Antibody Fv variants against a DUF2690 domain-containing protein

The target was a DUF2690 domain-containing protein from Streptomyces sp. NWU339, and the sequence used may be only one domain of it. DUF marks a domain of unknown function. The binder was an antibody Fv, a heavy-chain variable domain (prefix H:) paired with a light-chain variable domain (prefix L:). Residues without a prefix belong to the target. Numbering runs sequentially along each chain, so it does not follow an antibody scheme. Nothing here was measured in a laboratory: the structures and the effects on binding are all computational predictions.

Target sequence: MPTAHCRDESCFGIDPKYAICKEDAATYCTGTAHSVLVELRFSSTCQAAWAEMSGTSQGDVVRVTNNAGRSRPYTQQWGRDAHTTMVEARNPDAAACARTPRGEVCATKPATTSTAPTPGLGQPVPAERARCPRIRERCITAVQRRA

Starting design: VH: QVQLQQSDAELVKPGASVKISCKASGYTFTENLIHWAKQKPEQGLEWIGYIDPEAGSAKYNEKFKGKATLTADKSSSTAYMQLNSLTSEDSAVYFCKRNQRDHWGQGTTLTVSS VL: DIQMTQSPASLSVSVGETVTITCRASENIDKGLAWYQQKQGKSPQLLVYAADNLADGVPSRFSGSGSGTQYSLKINSLQSEDFGSYYCQHLGSFPFTFGGGTRLEIK

The site had two main parts. One was the N-terminal stretch from Pro2 to Tyr18, mostly loop, with a short helical piece at Glu9 and Ser10. The other was a strand region with Arg63 and the run from Arg70 to Thr75. It mixed charged residues (Glu9, Asp15, Arg63, Arg72) with apolar and aromatic ones (Pro2, Phe12, Ile14, Tyr18, Pro73, Tyr74). In the starting model the heavy chain covered the strand region and the Phe12 to Asp15 loop, while the light chain sat mainly over Thr3 to Ser10.

The first variant was H:Asp52Glu/L:Lys31Tyr. H:Asp52, in CDR-H2, formed a salt bridge with Arg72, and L:Lys31, in CDR-L1, lay against Thr3. What H:Asp52Glu/L:Lys31Tyr was predicted to produce, where the target is concerned, was much weaker binding, and the starting design remained the baseline. The model could not place the variant with confidence, so its new contacts could not be read. Glutamate keeps the negative charge but is longer, which may have upset the pairing with Arg72; the light-chain mutation could equally have been responsible.

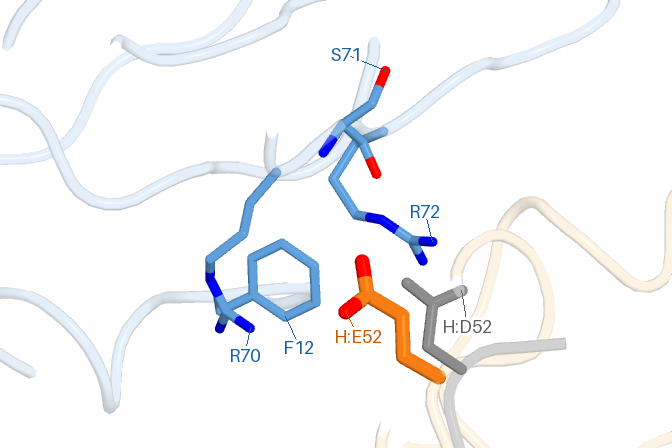
H:Asp52Glu, with the variant laid onto the earlier design's pose, and target residues Phe12, Arg70, Ser71 and Arg72; the old side chain is gray, the new one orange and the target's residues blue. Throughout, dashed lines are the polar contacts of just the one model drawn; the discussion ignores those that don't recur across predictions.

The next variant was H:Gln100Ile/L:Leu91Asn. H:Gln100, in CDR-H3, rested on Asp15, and L:Leu91, in CDR-L3, packed against His5. The model said that H:Gln100Ile/L:Leu91Asn weakened the predicted interface with the target, so the baseline did not change. H:Ile100 had no lasting contact and L:Asn91 only grazed His5. The hydrogen bond from the H:Asn99 side chain to the Gly13 backbone disappeared, as did the packing of L:Phe96 on Ser10. Asparagine offers less apolar surface than leucine, which may explain the poorer contact with His5, but the pair does not show which mutation did more harm.

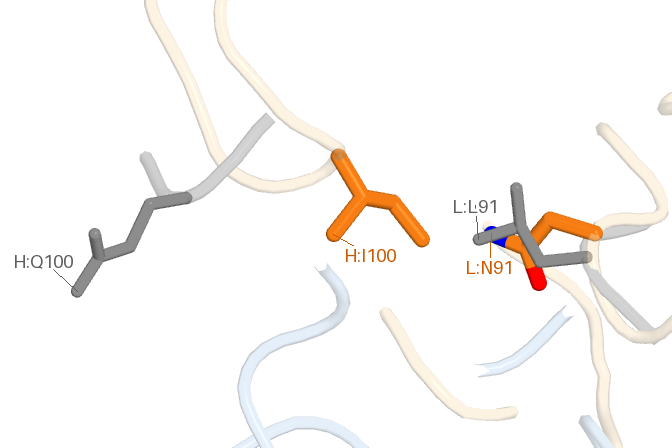
H:Gln100Ile/L:Leu91Asn, with the old binder laid onto the new pose; no target residue is close enough to be drawn.

L:Gly32Ala/L:Leu91Phe changed two light-chain loops. L:Gly32, in CDR-L1, made slight contact with Ala4 and His5, and L:Leu91 packed against His5. With L:Gly32Ala/L:Leu91Phe, the binder was predicted to hold the target far less firmly, and the baseline was kept. No reliable placement emerged. Both replacements are bulkier than the originals, so crowding near His5 is a plausible cause, though the two mutations were not separated.

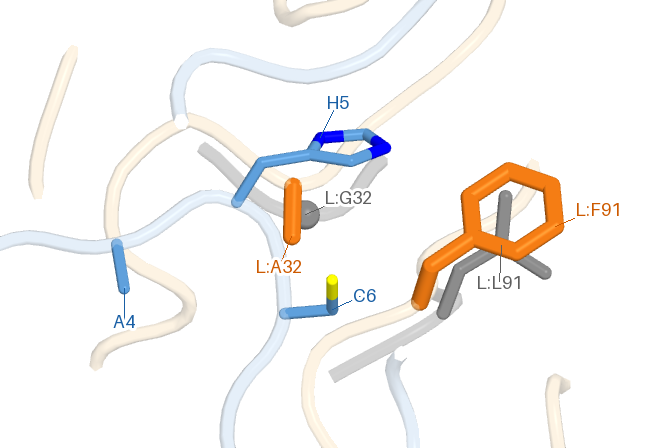
L:Gly32Ala/L:Leu91Phe beside target residues Ala4, His5 and Cys6.

H:Asp52Tyr was a single mutation at the CDR-H2 position whose aspartate bridged to Arg72. Regarding the target, the H:Asp52Tyr variant was predicted to be a much worse binder than the running best, which stayed in place. The model gave no dependable pose. Tyrosine is neutral and cannot form a salt bridge with Arg72, which probably accounts for at least part of the loss.

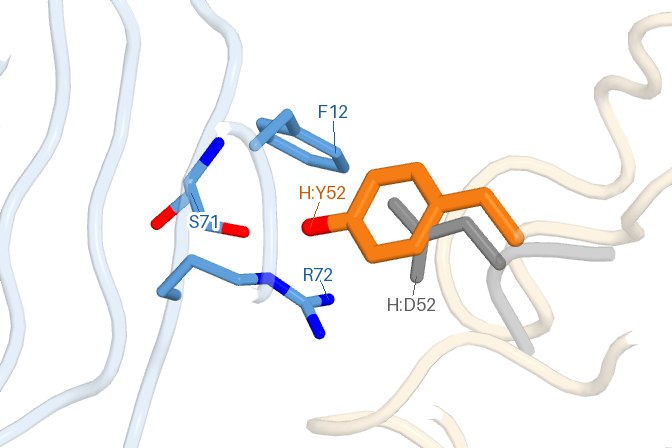
H:Asp52Tyr, with the variant laid onto the earlier design's pose, and target residues Phe12, Ser71 and Arg72.

H:Asn99Tyr/H:Gln100Ile altered neighboring residues in CDR-H3. The H:Asn99 side chain hydrogen-bonded to the backbone of Gly13, and H:Gln100 lay on Asp15. What H:Asn99Tyr/H:Gln100Ile was expected to produce, where the target is concerned, was much weaker binding, and the baseline stood. The new pose was too uncertain to interpret. Tyrosine is far larger than asparagine and may have been too big for the space near Gly13, but the result belongs to the pair.

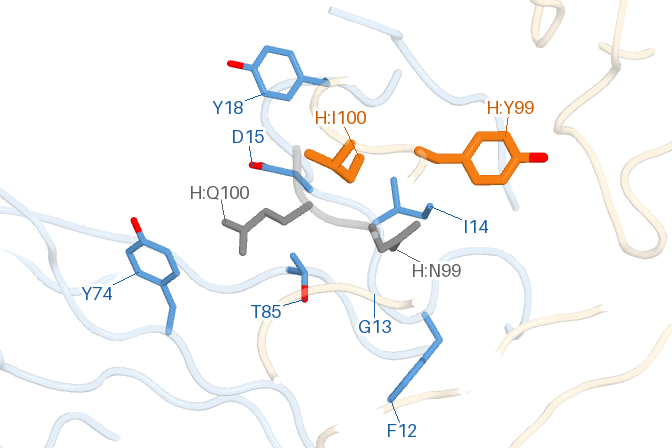
H:Asn99Tyr/H:Gln100Ile with target residues Phe12, Gly13, Ile14, Asp15, Tyr18, Tyr74 and Thr85.

H:Tyr50His replaced a CDR-H2 tyrosine that lightly touched Phe12 and Arg70. The model said that H:Tyr50His greatly weakened the predicted interface with the target, and the baseline was retained. The variant could not be positioned reliably. Histidine is smaller and more polar than tyrosine, so it probably made a poorer neighbor for Phe12.

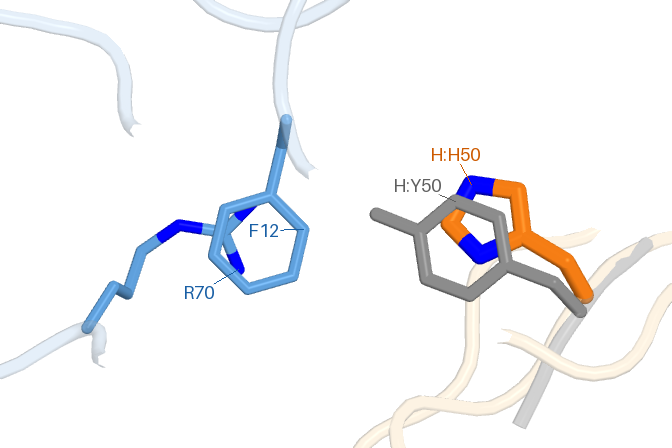
H:Tyr50His, with the variant laid onto the earlier design's pose, and target residues Phe12 and Arg70.

L:Asp56Val fell in CDR-L2, where the aspartate had no steady contact with the target. With L:Asp56Val, the binder was predicted to hold the target about as firmly as before, and the mutation was not carried forward. The valine had no steady contact either, which probably explains why exchanging a charged side chain for an apolar one mattered so little.

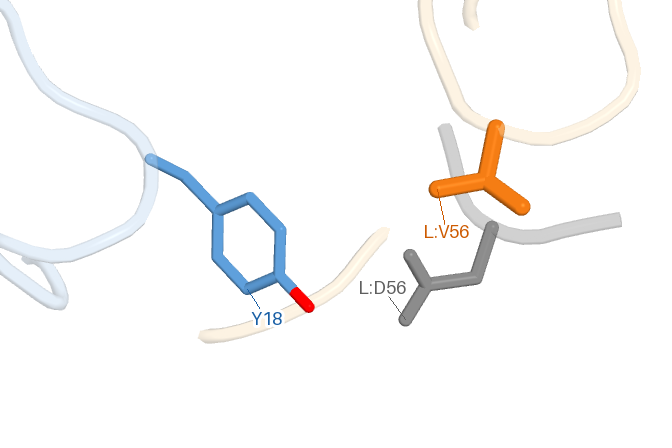
L:Asp56Val near target residue Tyr18.

L:Leu33Ile was a mutation in CDR-L1, where the leucine met His5 only marginally. Regarding the target, the L:Leu33Ile variant was predicted to be about as good a binder as the running best, and the baseline was left alone. The isoleucine touched His5 just as lightly. The two side chains are isomers, both apolar, so a near-neutral result is unsurprising.

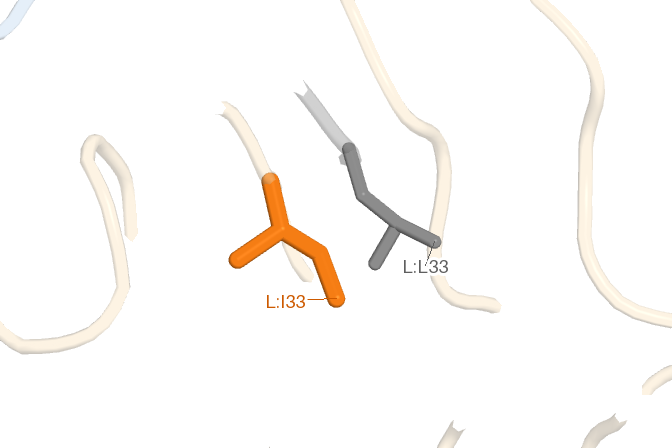
L:Leu33Ile; no target residue is close enough to be drawn.

H:Tyr50Ile returned to the CDR-H2 tyrosine beside Phe12 and Arg70. What H:Tyr50Ile was predicted to produce, where the target is concerned, was much weaker binding, so the baseline persisted. Again the model offered no trustworthy pose. Isoleucine is apolar but lacks an aromatic ring. Since histidine had also failed in the predictions, the full tyrosine side chain may be what this position needs.

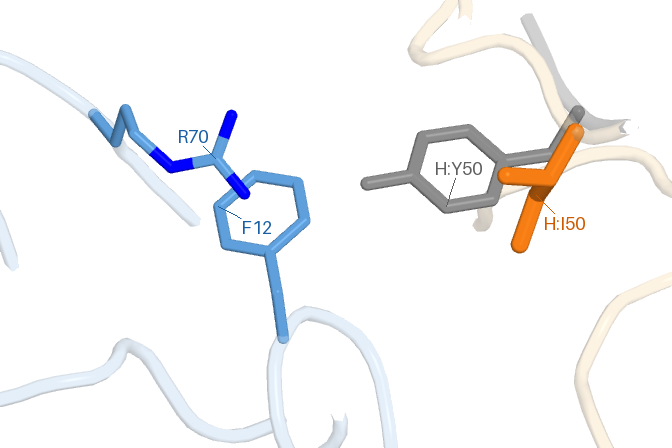
H:Tyr50Ile, with the variant laid onto the earlier design's pose, and target residues Phe12 and Arg70.

H:Asp52Ile tested the partner of Arg72 once more. The model said that H:Asp52Ile greatly weakened the predicted interface with the target, and the baseline was unchanged. The pose was not reliable enough to show new contacts. Isoleucine, like tyrosine, has no charge to offer Arg72, and the lost salt bridge is the likeliest reason.

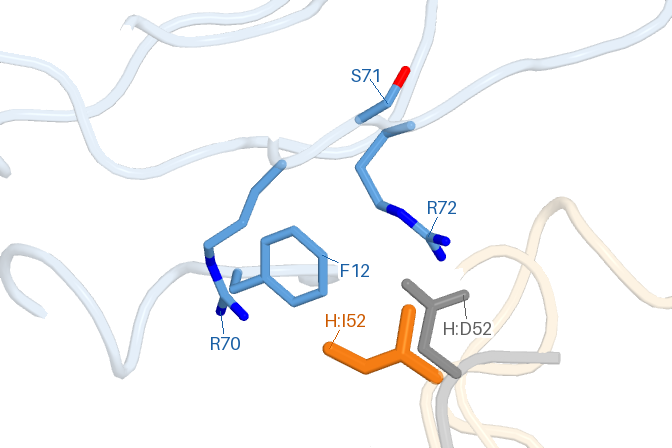
H:Asp52Ile, with the variant laid onto the earlier design's pose, and target residues Phe12, Arg70, Ser71 and Arg72.

H:Glu31Asp shortened an acidic side chain in CDR-H1. H:Glu31 lay against Pro73, Tyr74 and Thr75, and its side chain hydrogen-bonded to Thr75, including the backbone there. With H:Glu31Asp, the binder was predicted to hold the target more firmly, and this variant became the new baseline. The aspartate kept the hydrogen bonds to Thr75 and the contacts with Tyr74 and Thr75, gave up the contact with Pro73, and added a hydrogen bond from its own backbone to Arg72. On the light chain, L:Asp30 now packed on Ala4. The shorter side chain may have let the loop sit closer to the strand while preserving the charge.

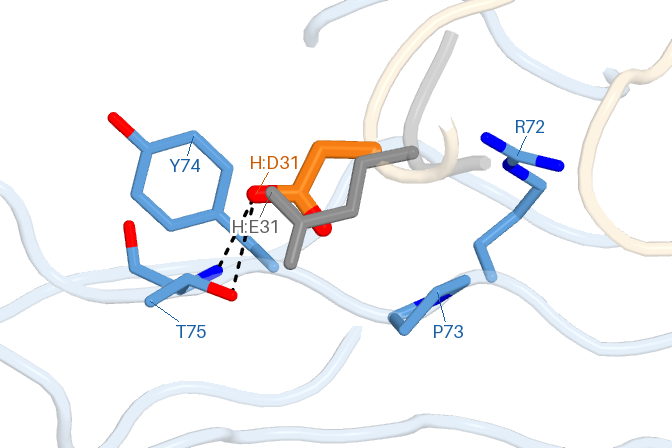
H:Glu31Asp beside target residues Arg72, Pro73, Tyr74 and Thr75.

H:Asn99Thr/L:Asp30Tyr was built on that new baseline. H:Asn99 bonded to the Gly13 backbone and packed on Ile14, while L:Asp30, in CDR-L1, packed on Ala4 and shared a backbone-to-backbone hydrogen bond with it. Regarding the target, the H:Asn99Thr/L:Asp30Tyr variant was predicted to be a better binder than the running best, and both mutations entered the baseline. H:Thr99 kept the contact with Ile14 but lost the bond to Gly13; L:Tyr30 exchanged Ala4 for Pro2 and Thr3. The larger aromatic surface against Pro2 may have helped, but the gain cannot be divided between the two mutations.

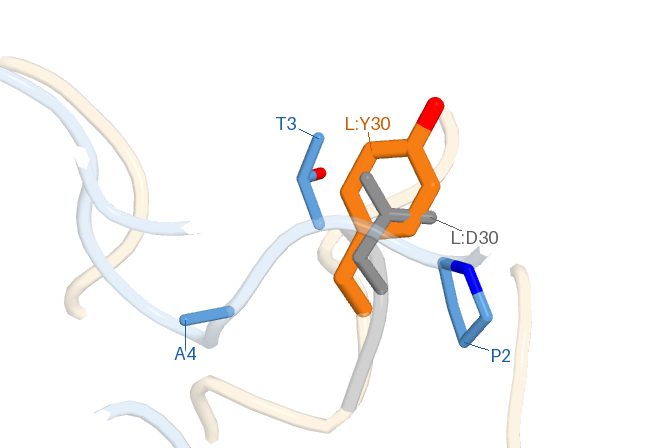
L:Asp30Tyr beside target residues Pro2, Thr3 and Ala4.

L:Ser93Arg placed a long, positively charged side chain in CDR-L3, where the serine just reached Ser10. What L:Ser93Arg was predicted to produce, where the target is concerned, was essentially unaltered binding, and the baseline was not replaced. The arginine touched Ser10 equally lightly. It apparently found no acidic partner, so its charge earned nothing visible.

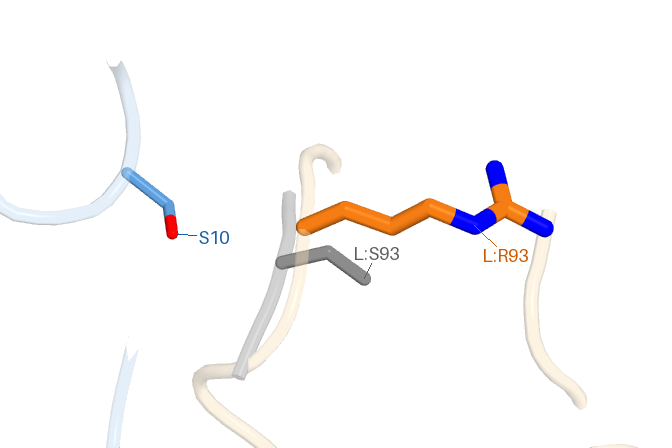
L:Ser93Arg near target residue Ser10.

L:Gly92Tyr affected the neighboring CDR-L3 residue, whose backbone hydrogen-bonded to Ser10 and to the backbone of His5. The model said that L:Gly92Tyr left the predicted interface with the target about as strong as before, and the baseline remained. The bond to Ser10 survived and the one to His5 did not, while the tyrosine ring gained contacts with Cys6 and Arg7. Gain and loss may simply have balanced.

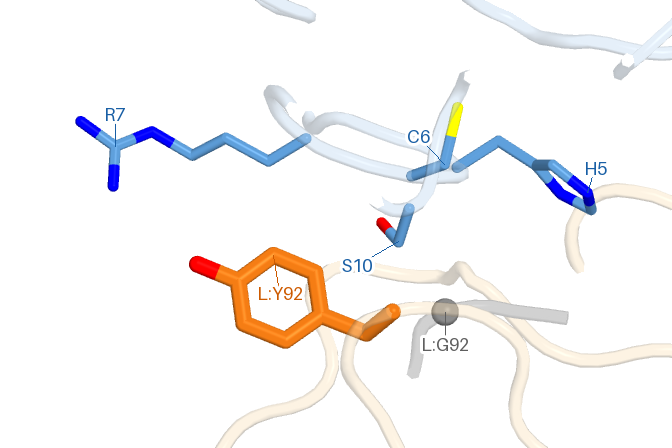
L:Gly92Tyr with target residues His5, Cys6, Arg7 and Ser10.

H:Gln100Ile/L:Gly32Ser combined CDR-H3 and CDR-L1. In the current baseline H:Gln100 lightly touched His5, Ile14, Asp15 and Tyr18, and L:Gly32 brushed His5. With H:Gln100Ile/L:Gly32Ser, the binder was predicted to hold the target far less firmly, and the mutations were dropped. H:Ile100 packed on Ile14, and L:Ser32 both packed on His5 and hydrogen-bonded to its backbone. Against that, L:Tyr30 lost Pro2, L:Leu91 lost His5, and L:Gly92 lost its backbone bond to His5. These losses probably outweighed the local gains, though neither mutation can be blamed alone.

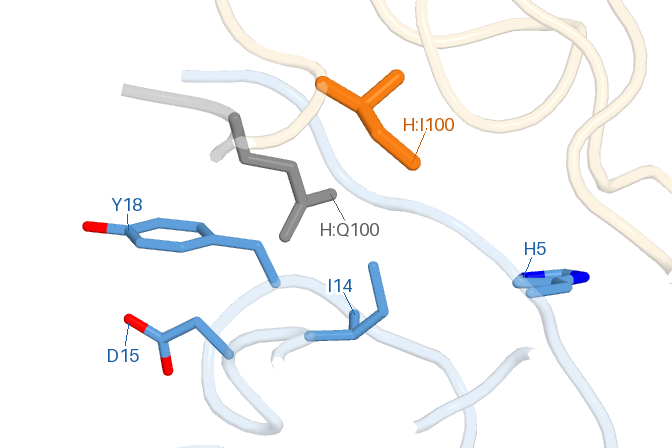
H:Gln100Ile with target residues His5, Ile14, Asp15 and Tyr18.

The best design overall was therefore the starting antibody with H:Glu31Asp, H:Asn99Thr and L:Asp30Tyr, predicted to bind far better than the original.

Final design: VH: QVQLQQSDAELVKPGASVKISCKASGYTFTDNLIHWAKQKPEQGLEWIGYIDPEAGSAKYNEKFKGKATLTADKSSSTAYMQLNSLTSEDSAVYFCKRTQRDHWGQGTTLTVSS VL: DIQMTQSPASLSVSVGETVTITCRASENIYKGLAWYQQKQGKSPQLLVYAADNLADGVPSRFSGSGSGTQYSLKINSLQSEDFGSYYCQHLGSFPFTFGGGTRLEIK

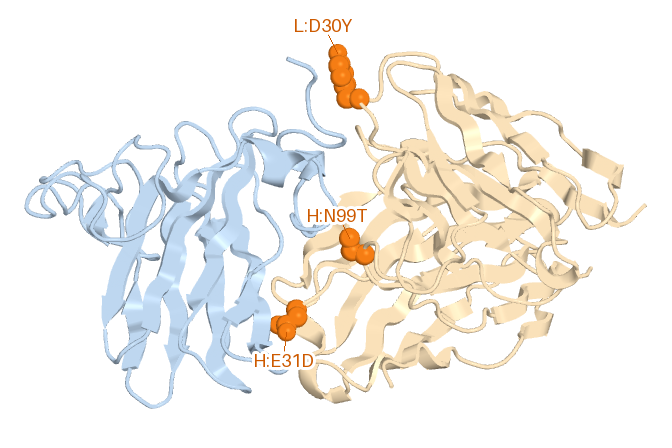
The whole final complex, with the target pale blue, the binder pale orange and the side chains that differ from the start shown as orange spheres.

The predictions favor a binder that matches the charges of this target. H:52 should be aspartate, facing Arg72: neutral tyrosine and isoleucine each did badly alone, and glutamate did badly in a pair. Aspartate also suited H:31, beside Arg72 to Thr75, better than glutamate. The final model has further salt bridges from H:Glu54 to Arg63, H:Lys59 to Glu9 and H:Arg101 to Asp15; these were never varied, but they are sensible to keep.

Between the charges, the site favors well-fitted apolar and aromatic contacts. H:50 should stay tyrosine, next to Phe12. L:30 appears to suit tyrosine against Pro2 and Thr3, and H:99 a small threonine near Ile14, although those two were only tested together. L:Leu91 on His5 is best kept, since asparagine and phenylalanine both appeared in losing pairs. The same caution covers glycine at L:32, where alanine and serine did, and H:Gln100, where isoleucine was present in three losing combinations.

L:33, L:56, L:92 and L:93 tolerated the single changes tried, so they offer freedom but showed no gain. The main things to avoid are removing the charge opposite Arg72, replacing H:Tyr50, and judging a mutation by one new contact while neighboring contacts are lost.